Scientist: The target is a DUF3194 domain-containing protein from Candidatus Thorarchaeota: MREMNPILSIGLPELSEEVIEQLTEECEAQVSKFILKKIPEKSIDTLFVSCTLELQDSQLDLDVQLEITQLFDTGHSLEDLLQEATNFGVEWLENQLTEMKNK

The starting antibody Fv, numbered sequentially along each chain, is: VH: EVQLQESGPSLVKPSQTLSLTCSVTGVSVDTGYWNWIRKFPGNKFEYMGYISSVGYPYYNPSLKSRISFTRDTSKNQFYLKLNSVTTEDTATYYCAIRRRFIWGAGTTVTVSS VL: DVVMTQSPVSLPVSLGDQASISCRSSQSLLHSNGNNYLHWFLQKPGQSPKLLIYKASRRSSGVPDRFSGSGSGTDFTFKISRVEAEDLGVYFCFQDLMAYITFGGGTKLEIK

Modelled complex:
């Protein structure tokens, strides 16, 4: 299950490849924690979260891939969960980028 | 700067449990995805799975009944246990960081009577 | 499972030759974000794998520009424009589009 390319529409600070990779790793952890707060941990069999940040034409795009299997049905829509997790990831990144600009 | 090193026995008898350690320096195991991968004779790689930044494992379905991953964040290590080994588990075992493509040098494990 | 088929199995060359290696996947590796999750690495005996090309065509840091990758979807090519002695070893493609990673069978680059 994948959520496509939400576009960050803010002015960007200077971003090296190393900084982008660090933000991506932190974003993955944040999104993973968000998911663990939303669904019962005991129901989770597998959880894979992959974030990708792409900088194109002064626009930073976040892609979130979610693979999850549950041992039993908890009534959660995985499609809705992916959308919520992606929205959270974008908000988190926007805050980080804003803090970097303010130094 | 970032280094991974596999350690454990080089010889294990059939039906025993293989236990391997990956020691990590230069980055915390609290972030990222931490892989186990093995290479069989003949240059055939097999992905065994990972333990994630939040401590959840993913296992190759073909191994799921007999494999487990754990980690110890205070020692900055993560671990592989493979139960009930056979001679077909003879391979070089690698630990790796998934995202940054950083692997250890590997440790060769032979399963033999 | 995504099956990766790599050819040739062995590629004998003379120094200075061009080398070309093919990798085919049983499923498209093109993500809707426009990236192909197909990568190439080199392994020399007794050494850890070293990434050369990622996302089909991007060179990893410190990799000389005689190495290149191309292709999309299910068909990918890795090339060395002028083989040097340090390039000898076994080259692998792999995909990480999903949680489960699969690898090509390898191509041994060796001197004629």
């Amino acid at each position: 299950m994948r959520e496509m390319n939400p576009i960050l529409s803010i002015g960007l600070p200077e971003l090296s490849e190393e900084v982008i990779e660090q933000l991506t790793e932190e974003c993955e952890a944040q999104v993973s924690k968000f998911i663990l707060k939303k669904i019962p941990e005991k129901s989770i069999d597998t959880l894979f979260v992959s974030c990708t940040l792409e900088l194109q034409d002064s626009q930073l795009d976040l892609d979130v891939q979610l693979e999850i299997t549950q041992l039993f049905d908890t009534g959660h829509s995985l499609e809705d969960l992916l959308q919520e997790a992606t929205n959270f990831g974008v908000e988190w990144l926007e805050n980080q980028l804003t803090e970097m600009k303010n130094k | 700067e970032v280094q991974l090193q596999e350690s454990g026995p080089s010889l294990v008898k059939p039906s025993q449990t293989l236990s391997l350690t990956c020691s990590v320096t230069g980055v915390s195991v609290d972030t990222g995805y931490w892989n186990w991968i093995r290479k069989f004779p003949g240059n055939k790689f097999e992905y065994m799975g990972y333990i994630s930044s939040v401590g959840y494992p993913y296992y190759n379905p073909s191994l799921k009944s007999r494999i487990s991953f754990t980690r110890d964040t205070s020692k900055n290590q993560f671990y592989l246990k493979l139960n009930s080994v056979t001679t077909e588990d003879t391979a070089t075992y690698y630990c790796a960081i998934r995202r940054r493509f950083i692997w250890g040098a590997g440790t060769t494990v032979t399963v033999s009577s | 499972d995504v099956v990766m088929t790599q050819s040739p199995v062995s590629l004998p060359v003379s120094l200075g030759d061009q080398a070309s290696i093919s990798c085919r996947s049983s499923q498209s590796l093109l993500h809707s974000n426009g990236n192909n999750y197909l990568h190439w690495f080199l392994q020399k005996p007794g050494q850890s794998p070293k990434l050369l090309i990622y996302k089909a065509s991007r060179r990893s840091s410190g990799v000389p520009d005689r190495f290149s990758g191309s292709g999309s979807g299910t068909d990918f090519t890795f090339k060395i424009s002028r083989v040097e002695a340090e390039d000898l070893g076994v080259y692998f493609c792999f995909q990480d589009l999903m949680a489960y990673i699969t690898f090509g069978g390898g191509t041994k680059l060796e001197i004629k």

Colleague: All structures and effects on binding here are computed predictions, not laboratory measurements.

Scientist: Does heavy-chain Y56K make predicted binding stronger or weaker?

Colleague: Neither; about equal. In CDR-H2, lysine keeps tyrosine's packing against target I44 and adds a hydrogen bond to its backbone, with no clear benefit. The starting design stays.

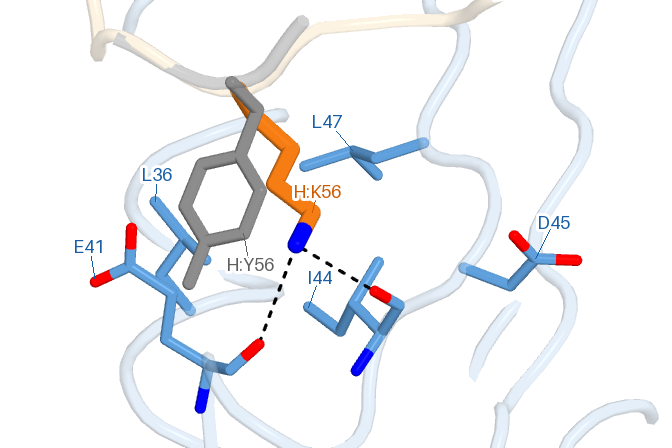
Heavy-chain Y56K near target I44, with the old side chain gray, the new one orange and target residues blue. Throughout, dashed lines are the polar contacts of just the one model drawn; the discussion ignores those that don't recur across predictions.

Scientist: How does heavy-chain R98V affect the modelled bound state?

Colleague: It is destabilised, so R98 stays. This CDR-H3 arginine lies against target F48, which the shorter valine seems unable to reach. Light-chain A99 also loses its backbone hydrogen bond to target E67.

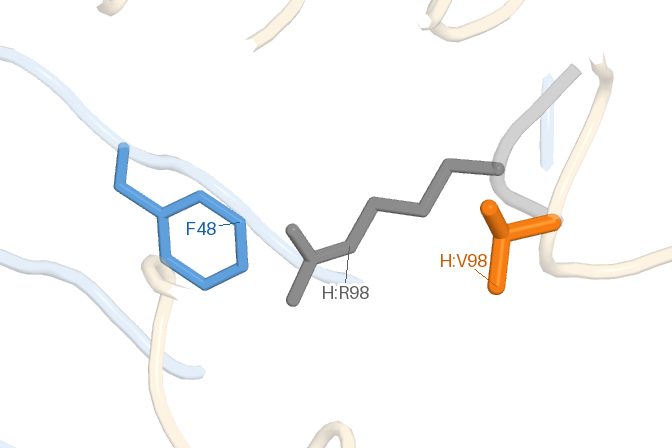
Heavy-chain R98V with target F48.

Scientist: Is heavy-chain Y33E/R99Q predicted to be deleterious to binding?

Colleague: Yes, severely, and it is dropped. Y33 in CDR-H1 packed against target E28, F48 and V49, while R99 in CDR-H3 formed salt bridges with target E21 and E28. The variant has no reliable pose. Removing a ring and a positive charge while adding an acid probably suits this acidic patch poorly, but the substitutions cannot be judged separately.

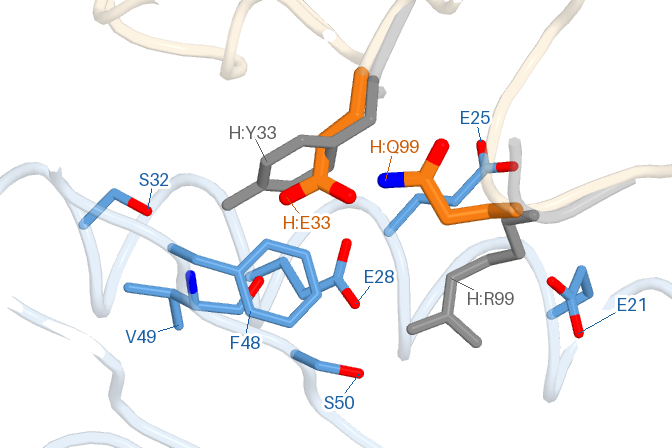
Heavy-chain Y33E/R99Q laid onto the earlier pose, near target E21, E28, F48 and V49.

Scientist: Is heavy-chain T31R expected to bind more strongly or more weakly?

Colleague: More strongly, and it becomes the best design so far. The CDR-H1 threonine had no consistent contact, whereas arginine rests against target E25 and forms a salt bridge with E26. Reach and charge plausibly help on this acidic helix. The pose also shifts, with light-chain N35 and K55 now engaging target D63.

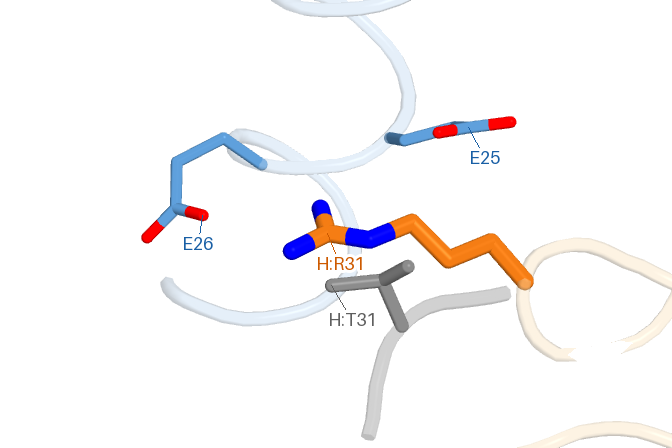
Heavy-chain T31R with target E25 and E26.

Scientist: What does heavy-chain R98I do to the predicted bound state?

Colleague: It is greatly destabilised, so R98 remains. Arginine packed on target F48, but isoleucine yields no dependable pose. Together with valine, this suggests that a branched hydrophobic side chain cannot replace a long, positive one here.

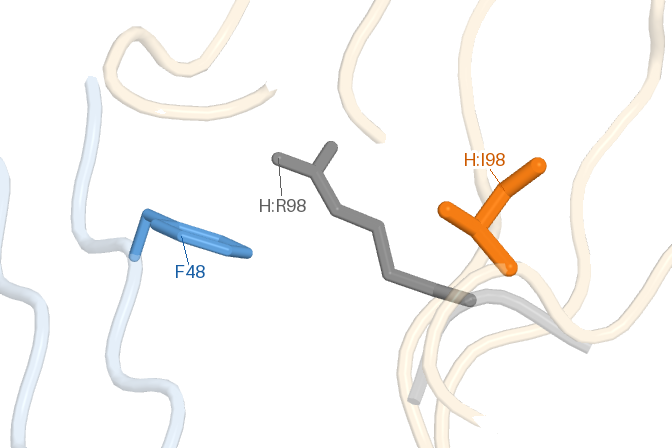
Heavy-chain R98I laid onto the earlier pose, beside target F48.

Scientist: Does heavy-chain Y50R harm predicted binding?

Colleague: Yes, badly, and Y50 is kept. This CDR-H2 tyrosine packs against target F48, and with arginine the complex has no trustworthy placement. That hydrophobic surface probably suits a ring better than an added charge.

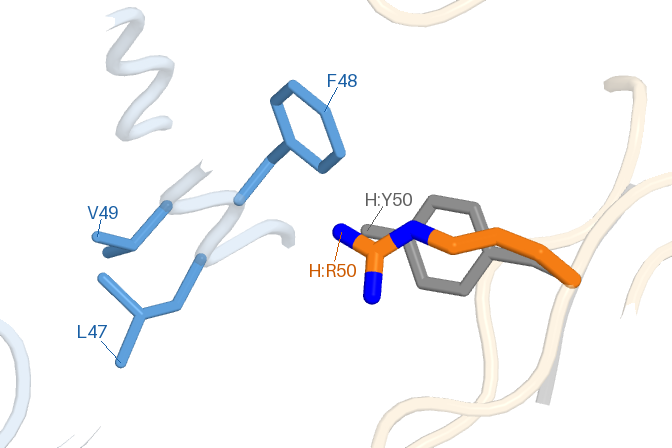
Heavy-chain Y50R laid onto the earlier pose, near target L47, F48 and V49.

Scientist: Stronger or weaker predicted binding for light-chain N33Y?

Colleague: About equal, so it is not adopted. The CDR-L1 asparagine only grazed target D63 and V64, while tyrosine packs on target N5 and D61. Light-chain K55 trades its salt bridge from target D63 to E54. Extra contact here brings no evident gain.

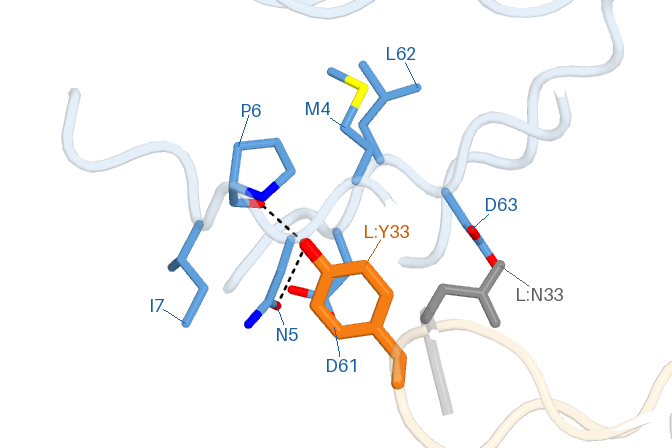
Light-chain N33Y near target N5, D61 and D63, with the old binder laid onto the new pose.

Scientist: How would you characterise the modelled bound state with heavy-chain R31K and light-chain S57N?

Colleague: Destabilised, and neither is kept. Lysine loses arginine's salt bridge to target E26 and only brushes E25. Light-chain position 57, in CDR-L2, has no stable contact before or after. The lost bridge is the likelier cause, though neither substitution appears alone.

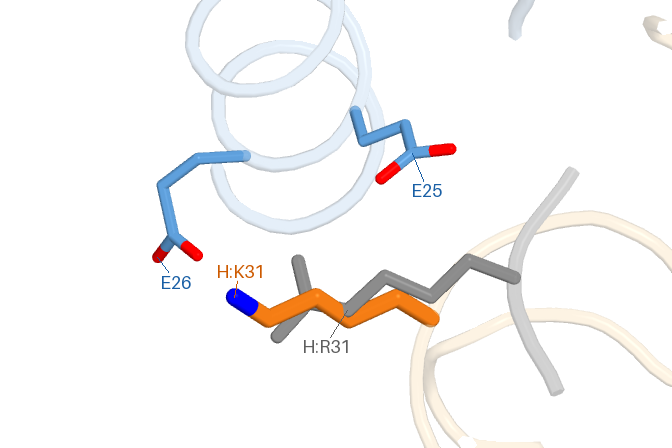
Heavy-chain R31K with target E25 and E26.

Scientist: Is light-chain Y37H/D96Q deleterious in the prediction?

Colleague: No, it is about neutral, and the best design so far stands. Histidine in CDR-L1 still packs on target Q65 but lacks tyrosine's hydrogen bond to target D63. In CDR-L3, position 96 bonds to Q65 through the backbone, which may explain why glutamine is tolerated.

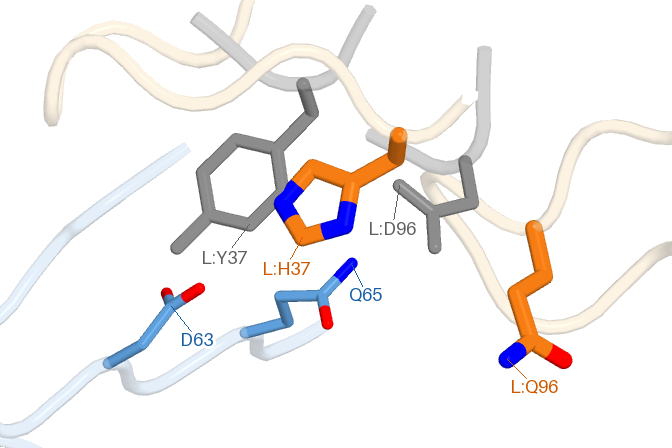
Light-chain Y37H/D96Q with target D63 and Q65.

Scientist: With heavy-chain R99H and light-chain Y37Q, is computed binding stronger or weaker?

Colleague: Weaker, so both are discarded. Histidine, shorter and mostly uncharged, replaces arginine's salt bridges to target E21 and E28 with a hydrogen bond to E28. Glutamine loses tyrosine's contacts with target D63 and Q65. The pose shifts, and heavy-chain R31 parts from target E26. Either substitution could be responsible.

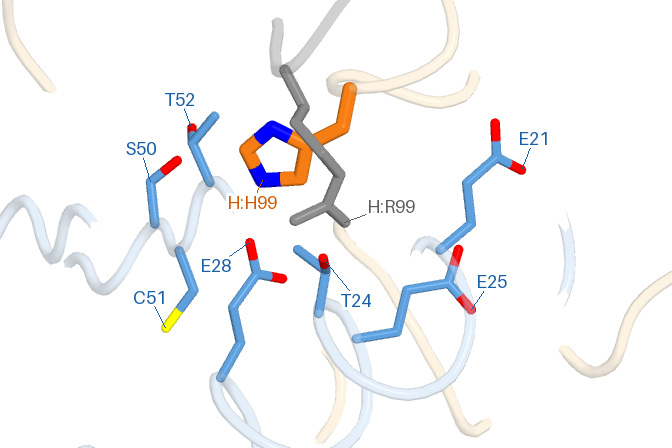
Heavy-chain R99H near target E21, T24, E28 and C51.

Scientist: What impact do heavy-chain S52N and light-chain L97V have on the predicted bound state?

Colleague: It is stabilised, making this the best design so far. In CDR-H2, serine made no lasting contact, and asparagine lightly touches target S32 and L47. In CDR-L3, valine retains leucine's backbone hydrogen bond to target Q65. Light-chain K55 gains a hydrogen bond to target T52, while light-chain Y37 loses its bond to target D63. These small changes do not clearly explain the gain.

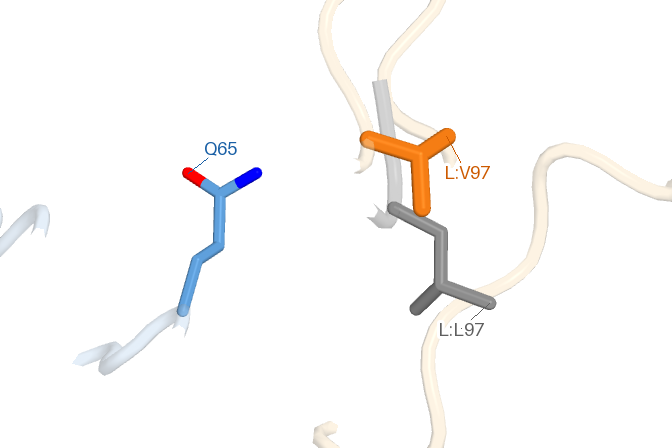
Light-chain L97V with target Q65.

Scientist: Is heavy-chain Y56I/R99K expected to hurt binding?

Colleague: No, it is advantageous, and both enter the best design so far. Isoleucine gives up tyrosine's backbone bond to target I44 and contact with L47, packing instead against L36, E41 and I44, a largely hydrophobic patch. Lysine loses the salt bridge to target E21 but keeps the one to E28, still hydrogen-bonds to T24 and the C51 backbone, and adds packing on T52. This variant alone cannot apportion the credit.

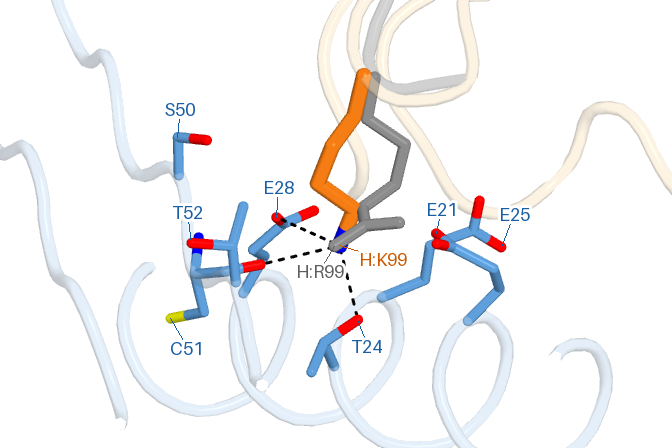
Heavy-chain R99K near target T24, E28, C51 and T52.

Scientist: Does heavy-chain R98D strengthen or weaken modelled binding?

Colleague: It weakens it greatly, so R98 is retained. Aspartate loses the contact with target F48. Like valine and isoleucine, it lacks arginine's length and positive charge, and its negative charge may be unwelcome against this acidic target.

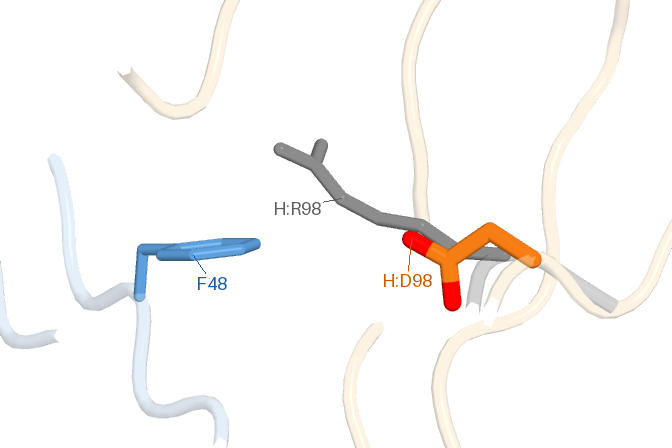
Heavy-chain R98D with target F48.

Scientist: How does the computed bound state respond to heavy-chain G32Y/Y33E?

Colleague: It is destabilised, and the pair is set aside. In CDR-H1, the new tyrosine packs on target E25, which glycine scarcely touched. Glutamate, however, forfeits Y33's packing on target F48 and V49 and its bond to the V49 backbone, and sits near the like-charged E28. That looks costly, although Y33E never appears alone.

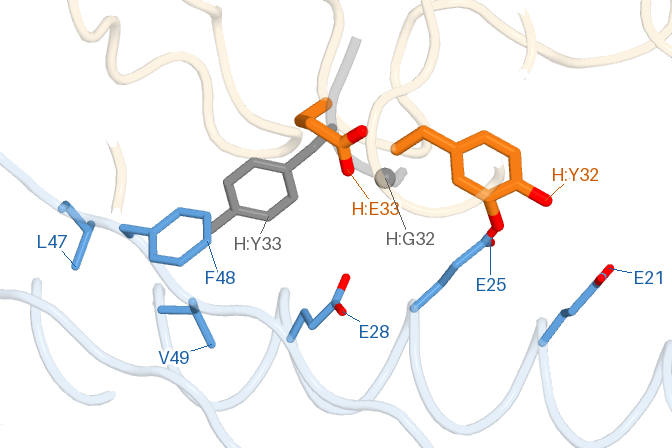
Heavy-chain G32Y/Y33E near target E25, E28, F48 and V49.

Scientist: Is heavy-chain K99R deleterious to predicted binding?

Colleague: No, it is roughly neutral, and K99 stays. Arginine regains target E21 and E25 and loses T52, while both residues engage T24, E28 and the C51 backbone. Since they perform alike, Y56I probably supplied the gain in Y56I/R99K.

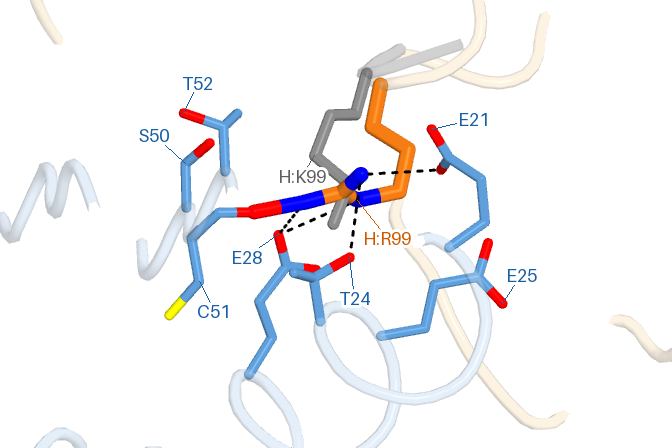
Heavy-chain K99R near target E21, T24, E28 and C51.

Scientist: Which design is best overall?

Colleague: The one with heavy-chain T31R/S52N/Y56I/R99K and light-chain L97V. It has a confident modelled interface and is predicted to bind far better than the start: VH: EVQLQESGPSLVKPSQTLSLTCSVTGVSVDRGYWNWIRKFPGNKFEYMGYINSVGIPYYNPSLKSRISFTRDTSKNQFYLKLNSVTTEDTATYYCAIRKRFIWGAGTTVTVSS VL: DVVMTQSPVSLPVSLGDQASISCRSSQSLLHSNGNNYLHWFLQKPGQSPKLLIYKASRRSSGVPDRFSGSGSGTDFTFKISRVEAEDLGVYFCFQDVMAYITFGGGTKLEIK

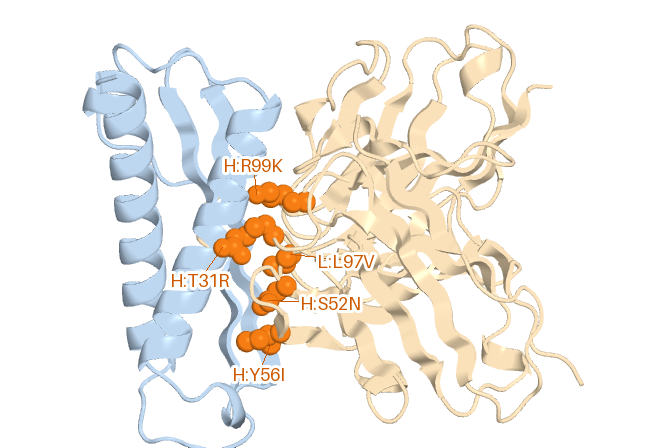
The final complex, with the target pale blue, the binder pale orange and side chains that differ from the start as orange spheres.

Scientist: So what does this target want from a binder?

Colleague: The predictions favor surrounding target F48 with heavy-chain Y33, Y50 and R98. For the target's acidic helix, they favor long, positive side chains: arginine at heavy-chain 31 for E26, and lysine or arginine at heavy-chain 99 for E28. Isoleucine at heavy-chain 56 appears to suit target L36 and I44. Light-chain CDR-L3 holds target Q65 and E67 with backbone hydrogen bonds and tolerates some side-chain variation, while light-chain K55 and R58 pair with target D63 and E54.

The predictions argue against short or branched residues at heavy-chain 98 and arginine at heavy-chain 50. Less certainly, since these came in pairs, they disfavor glutamate at heavy-chain 33, lysine at heavy-chain 31 and loss of the positive charge at heavy-chain 99.